Sequence variants of a minibinder against an alpha/beta hydrolase family protein

The site on this alpha/beta hydrolase family protein is a largely helical surface on which aliphatic side chains and prolines lie among threonines and arginines. The chemical problem for the 63-residue binder was to cover the nonpolar groups while accommodating the hydroxyls and positive charges beside them.

Target sequence: MVPAPARTTLRILSAVAPPLAVRLGARAFGTVGPPARVRSIDAAVHAEAVRGTVQVGHDQVATYTWEPPGPVRATVLLVHGWRTRASRFGTLVGHLRAAGVRVVAYDAPGHGDSGGHHLTVVEHMAAMHAVTGRHGPVDAVVGHSLGAFTAGIALHEGFPARHLVALASPTGFDSVVATFRRLAGVPDRLHEPLCAHLARTLFPGQDDVRDRFDLRAHPAGVPAVFVHDTEDTVHGPGEAVDLHAAHPGSRLVLTRGLGHNRVLDDAAVARAVVEHVTGVHA

Starting binder sequence: NGNDPGEVRINKKKIEKALKKVLPKEGVTDPKEVRDTVEYVMEEVDYYSLAEIKFLLSSLQKD

Computed backbone of the complex, before any changes:
Amino acid sequence: MVPAPARTTLRILSAVAPPLAVRLGARAFGTVGPPARVRSIDAAVHAEAVRGTVQVGHDQVATYTWEPPGPVRATVLLVHGWRTRASRFGTLVGHLRAAGVRVVAYDAPGHGDSGGHHLTVVEHMAAMHAVTGRHGPVDAVVGHSLGAFTAGIALHEGFPARHLVALASPTGFDSVVATFRRLAGVPDRLHEPLCAHLARTLFPGQDDVRDRFDLRAHPAGVPAVFVHDTEDTVHGPGEAVDLHAAHPGSRLVLTRGLGHNRVLDDAAVARAVVEHVTGVHA
Amino acid sequence: NGNDPGEVRINKKKIEKALKKVLPKEGVTDPKEVRDTVEYVMEEVDYYSLAEIKFLLSSLQKD
């Protein structure tokens, strides 16, 4: 969340000195903040993980593995969102393990117990590859929010997995920036200059990153389920509707009353995830 | 930075004065909110070049 004085400053600068509003906005957009704590309700599951590390560029990335109680039916990679951590998947981990699924997760650079101070989609995808290089290929990727979007782009670009579950996913770079502007109080007229500034500063030397990071234009290319709550105020349910339309043969699961984060804790959502990644149909 | 520290300090003082005049015009009238916003801006200005400081000052003085 952008603090109140920063939001007031962005509003003032947007009116009187727009280039400085763009500069401040971009800095706020890229601020990771302090690592999220492990929730008390996730603590037991988090403690059961076998911990490891992998190197991603200059950063040590914390990894977590949960084995199912019996034979392994499938292996799943979990990809967390902005300013969260792997432990946030505690409920899903419980359901997946009970269904015979080996679960692998990591804390992205700058997050949780990992090193570093910065995260973009590029570093997040590099972490996905490094983690699976250590643990072998996975059958499916389950992502939340920025992690869902990252997983979809990674799959489009050849990340080796056969299934996607995208929980509360934005459609792309432009929609992530639009959400940030709304939450920070940056007006619509600064959308294009803010996007241009972020593209230059976060992805230097790369052409057309706004198109590259668009999951509608660049579908994941694997069977997908898009899960979204109709009361999500971070990324509206229209994001999932658009992603579903861009992914022929995909499933759209709409929930109510959960919002952006509690989709991760819902038993019916967990069942849909398990069914998709194991191939077990109701 | 290549900035003259004396010139930076003078322009920062002018920014603070100008900001206190602009905030009420933009609907920020609560004294605590004014103080918190001024404090925030003055800290952000520490990351600005002299050129950016002068740009901000001129922008605040356009009324």

All structures and outcomes were computed rather than measured, with each mutation's effect judged from a prediction of the complex. Each candidate was made from the best design so far, the incumbent, and compared with it.

1. E26F replaced a glutamate in binder helix 1 that lay against target Ile12 and made a backbone hydrogen bond to target Arg11. The modelled interface improved, and the candidate became the incumbent. Phe26 kept both contacts and reached target Ala15 and Val16, although binder Leu23 eased away from Ile12. The ring probably helped by covering more nonpolar surface.

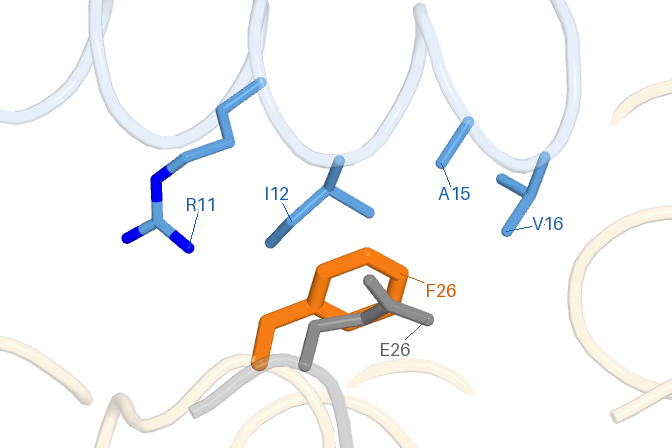
E26F with target Arg11, Ile12, Ala15 and Val16; the old side chain is gray, the new one orange and the target's residues blue. The close-ups each come from a single predicted structure, whose polar contacts are dashed; the discussion ignores those that don't recur across predictions.

2. E44D shortened a helix 2 glutamate that touched target Leu24 and formed a salt bridge with target Arg27. The candidate was predicted to bind more weakly, so Glu44 stayed. Aspartate held the salt bridge but lost Leu24, suggesting that the extra methylene supplied useful packing.

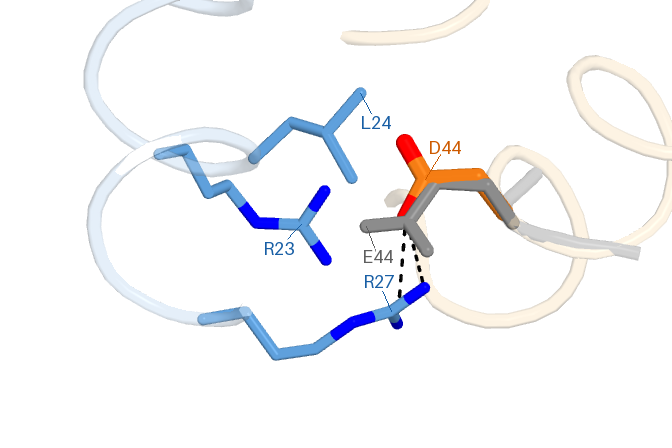
E44D with target Arg23, Leu24 and Arg27.

3. D36M and T37N together changed helix 2 residues that rested on target Pro5 and Thr8, respectively. The modelled interface deteriorated sharply, and both were dropped. The binder could not be placed reliably, and neither mutation could be blamed individually.

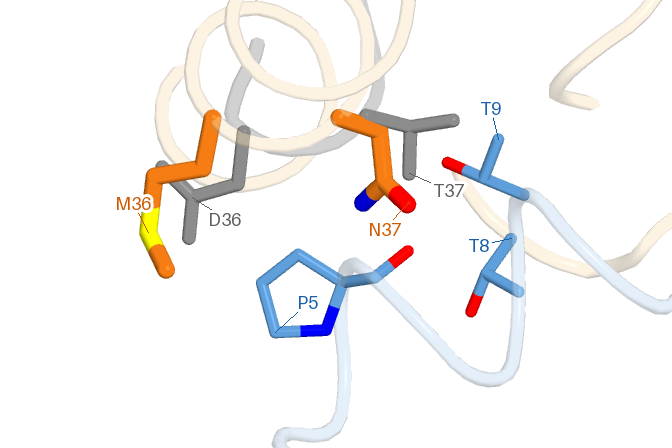
D36M and T37N with target Pro5, Thr8 and Thr9.

4. Y40E exchanged a helix 2 tyrosine that contacted target Pro5, Ala6, Thr9 and Leu24. Predicted binding was far weaker, and Tyr40 was retained. No dependable bound arrangement emerged, but a carboxylate was presumably a poor substitute for a broad ring on this uncharged patch.

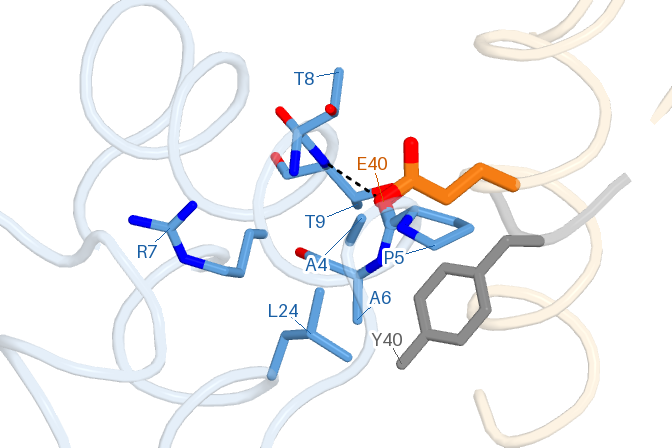
Y40E with target residues including Pro5, Ala6, Thr9 and Leu24.

5. E52W put tryptophan in place of a helix 3 glutamate that paired with target Arg23. The incumbent stood, as the modelled interface became much poorer. The binder's placement was too uncertain to assign contacts; the rigid indole may have been too bulky here.

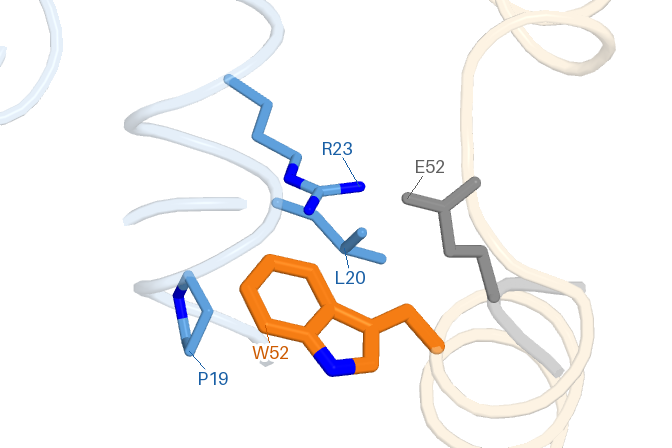
E52W with target Pro19, Leu20 and Arg23.

6. L56I swapped a helix 3 leucine, which lay against target Leu20, for its isomer. This candidate was predicted to bind far more weakly and was set aside. The model gave no trustworthy complex. Branching next to the backbone may have disturbed the helix or its fit against Leu20.

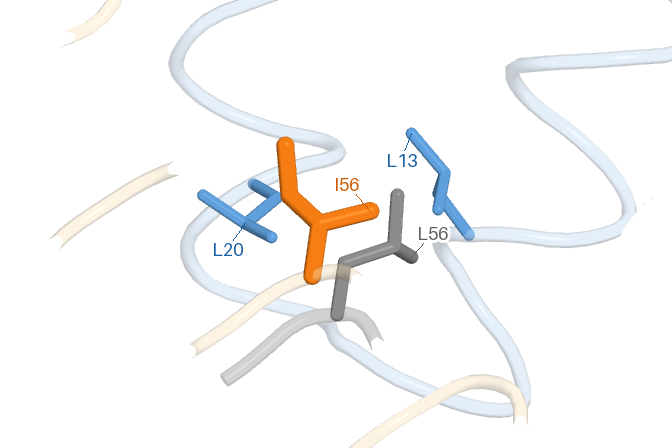
L56I with target Leu13 and Leu20.

7. V28N altered a binder loop valine that only grazed target Thr8 and Arg11. The modelled interface deteriorated, so Val28 remained. Asn28 formed a hydrogen bond to Arg11 and binder Leu23 regained target Ile12, but binder Asp36 lost target Pro5. The new bond perhaps failed to repay the cost of taking an amide out of water.

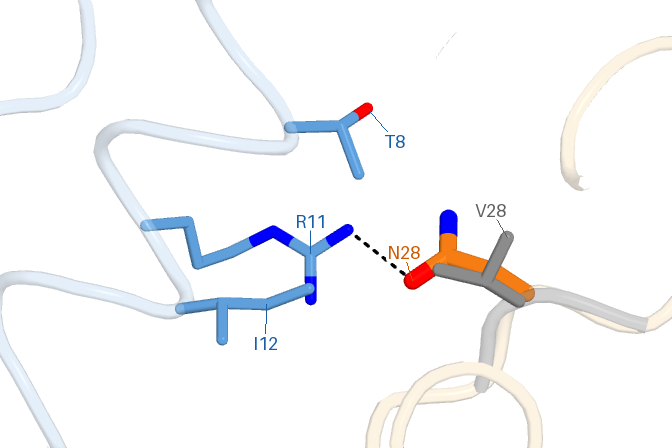
V28N with target Thr8, Arg11 and Ile12.

8. L23M changed a helix 1 leucine in marginal contact with target Ile12. Tighter binding was predicted, and Met23 was carried forward. Methionine itself still only brushed Ile12, but binder Leu19 now packed against that residue and binder Val28 against target Thr8. The benefit may have been indirect, with a flexible chain letting its neighbors settle.

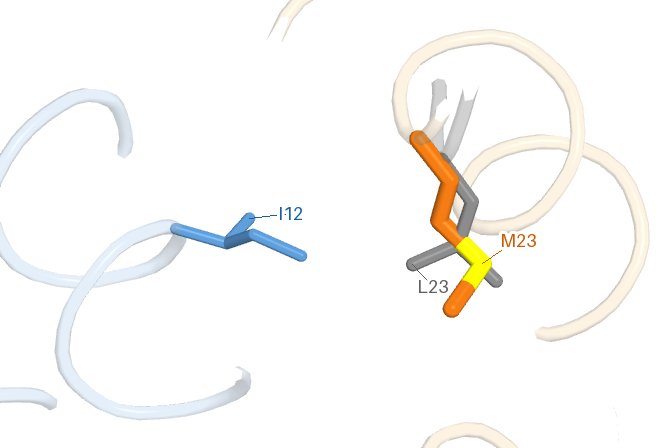
L23M with target Ile12.

9. E33D trimmed a helix 2 glutamate that was hydrogen-bonded to target Thr8. Predicted binding was essentially unchanged, and the incumbent kept Glu33. Aspartate made no consistent contact with the target, which suggested that the hydrogen bond contributed little.

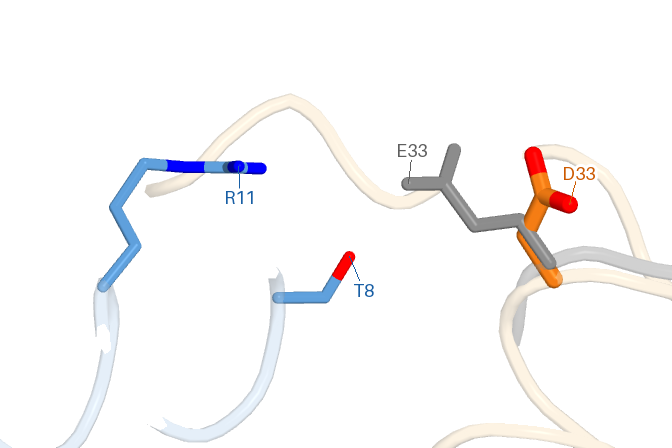
E33D with target Thr8 and Arg11.

10. F26I replaced the helix 1 ring that covered target Ile12, Ala15 and Val16. The modelled interface deteriorated, and Phe26 was kept. Isoleucine preserved the Ile12 contact and the backbone hydrogen bond to target Arg11 but missed Ala15 and Val16. Its shorter reach was the likely cause, even though binder Met23 now packed against Ile12.

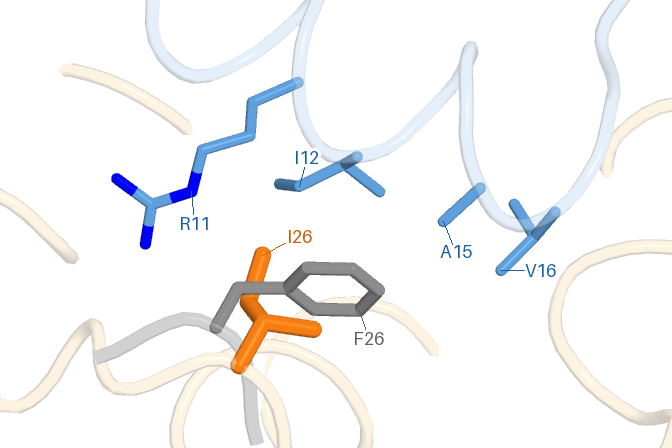
F26I with target Arg11, Ile12, Ala15 and Val16.

11. E52Q neutralized the helix 3 glutamate that formed a salt bridge with target Arg23. The candidate was about level with the incumbent, which stayed. Gln52 only skimmed target Leu20 and Arg23, so the charge pair appeared dispensable.

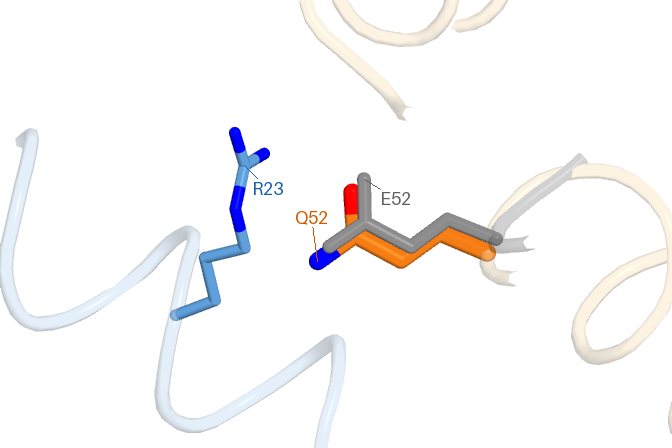
E52Q with target Arg23.

12. Y48L and D63A changed a binder loop tyrosine lying on target Leu20 and Arg23, and the terminal aspartate, which had no persistent partner. The pair was predicted to bind more tightly, and both entered the incumbent. Leu48 touched Arg23, while Ala63 reached target Val16. Binder Leu19 lost target Ile12, and binder Tyr40 lost target Leu24. A methyl group plausibly suited Val16 better than a carboxylate, but the two mutations' contributions were not separated.

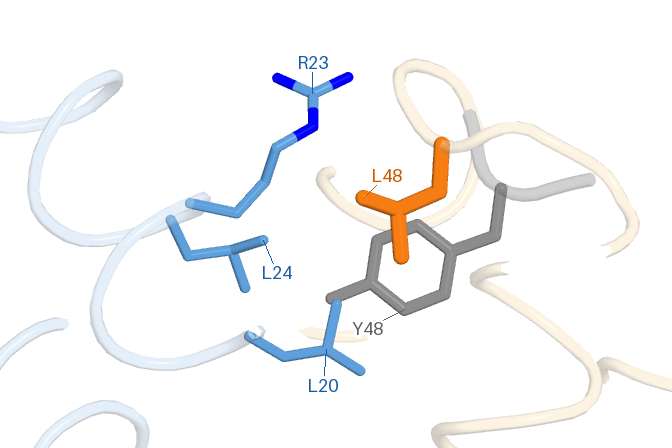
Y48L with target Leu20, Arg23 and Leu24.

13. L56H introduced histidine where the helix 3 leucine met target Leu20. A large deterioration of the modelled interface followed, and Leu56 stayed. His56 touched target Pro19 and Leu20, and binder Met23, Thr37 and Tyr40 gained packing elsewhere. However, binder Glu52 and Phe55 both lost Leu20, and binder Tyr47 lost its backbone hydrogen bond to target Arg23. The polar imidazole probably disrupted the nonpolar cluster around Leu20.

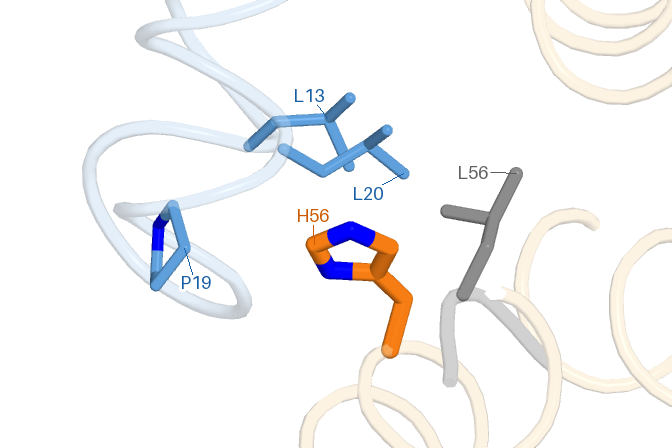
L56H with target Leu13, Pro19 and Leu20.

14. E52M replaced the helix 3 glutamate, which in this incumbent touched target Leu20 as well as pairing with Arg23. Predicted binding hardly moved, and Glu52 remained. Methionine packed against both residues, while binder Leu48 shifted from Arg23 to Leu20 and binder Tyr47 lost its backbone hydrogen bond. The position seemed to accept flexible, unbranched chains with or without a negative charge.

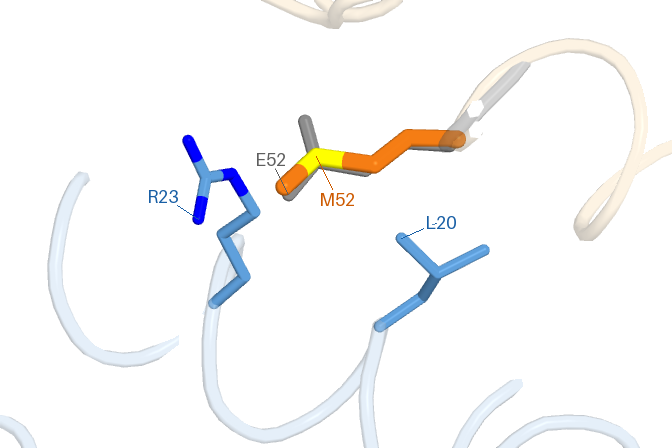
E52M with target Leu20 and Arg23.

15. F55W enlarged a helix 3 ring that sat on target Pro19 and Leu20. The candidate was predicted to bind much more weakly and was not kept. Tryptophan retained both contacts and added target Ala17, so the contacts did not explain the result.

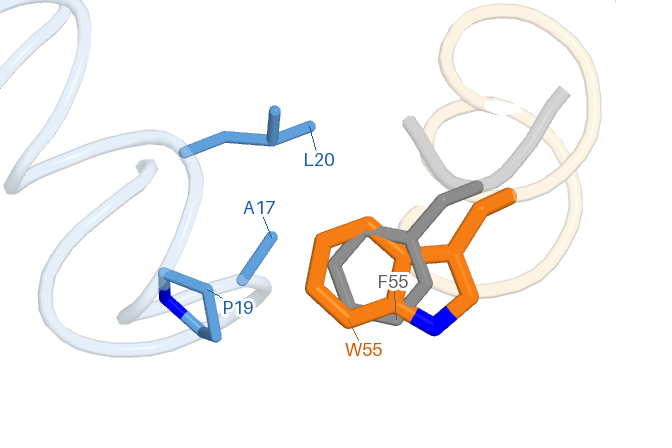
F55W with target Ala17, Pro19 and Leu20.

16. L56Y substituted tyrosine for the helix 3 leucine against target Leu20. The modelled interface was about as good as before, leaving the incumbent in place. Tyr56 held Leu20 and reached target Leu13, while binder Asp36 lost target Pro5. With a larger residue tolerated, isoleucine and histidine had more likely suffered from shape and polarity, respectively, than from size.

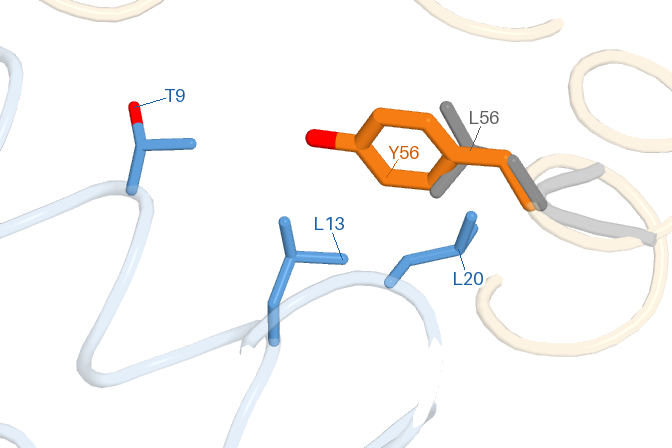
L56Y with target Thr9, Leu13 and Leu20.

17. L48K placed lysine at the binder loop position that leaned on target Arg23. Weaker binding was predicted, and Leu48 was retained. Lysine brought its positive charge near Arg23, making repulsion the likely cause. Binder Tyr47 lost its backbone hydrogen bond to that arginine and binder Glu52 lost target Leu20, although binder Tyr40 recovered target Leu24.

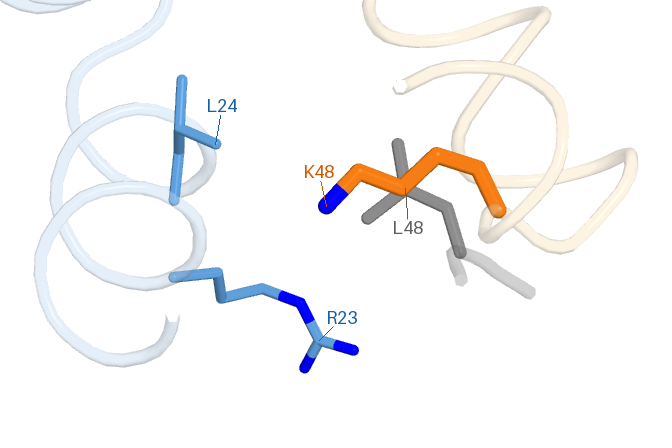
L48K with target Arg23 and Leu24.

The best design of the series was candidate 12, carrying L23M, E26F, Y48L and D63A. Its interface was modelled with confidence, and it was predicted to bind far more tightly than the starting design.

Final binder sequence: NGNDPGEVRINKKKIEKALKKVMPKFGVTDPKEVRDTVEYVMEEVDYLSLAEIKFLLSSLQKA

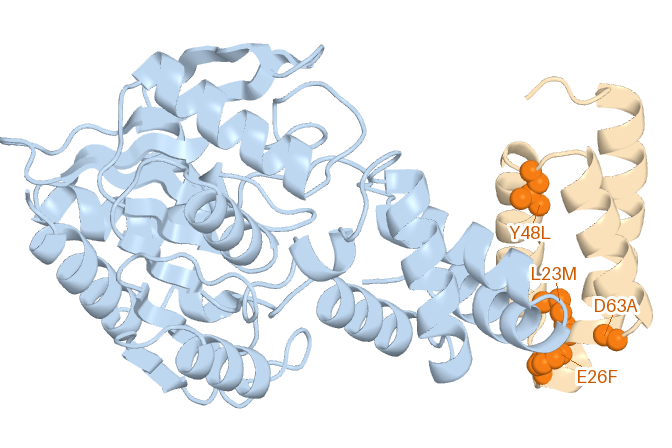
The whole final complex, with the target pale blue, the binder pale orange and the side chains that differ from the start as orange spheres.

The predictions favored a binder that covered the target's nonpolar helical surface with well-fitted side chains. On the binder, that meant phenylalanine at 26 across target Ile12, Ala15 and Val16, tyrosine at 40 over target Pro5, Ala6 and Thr9, and phenylalanine at 55 with leucine or tyrosine at 56 around target Leu20. Methionine was preferred at 23, as was leucine at 48 in combination with alanine at 63. Among the binder's acidic residues, Glu44 seemed to need its length to reach both target Leu24 and Arg27, whereas the hydrogen bond at 33 and the salt bridge at 52 could be given up.

The predictions disfavored tryptophan at binder positions 52 and 55, isoleucine or histidine at 56, glutamate at 40, and D36M combined with T37N most strongly. They also weighed against shorter side chains at 26 and 44, asparagine at 28, and a positive charge at 48 beside target Arg23.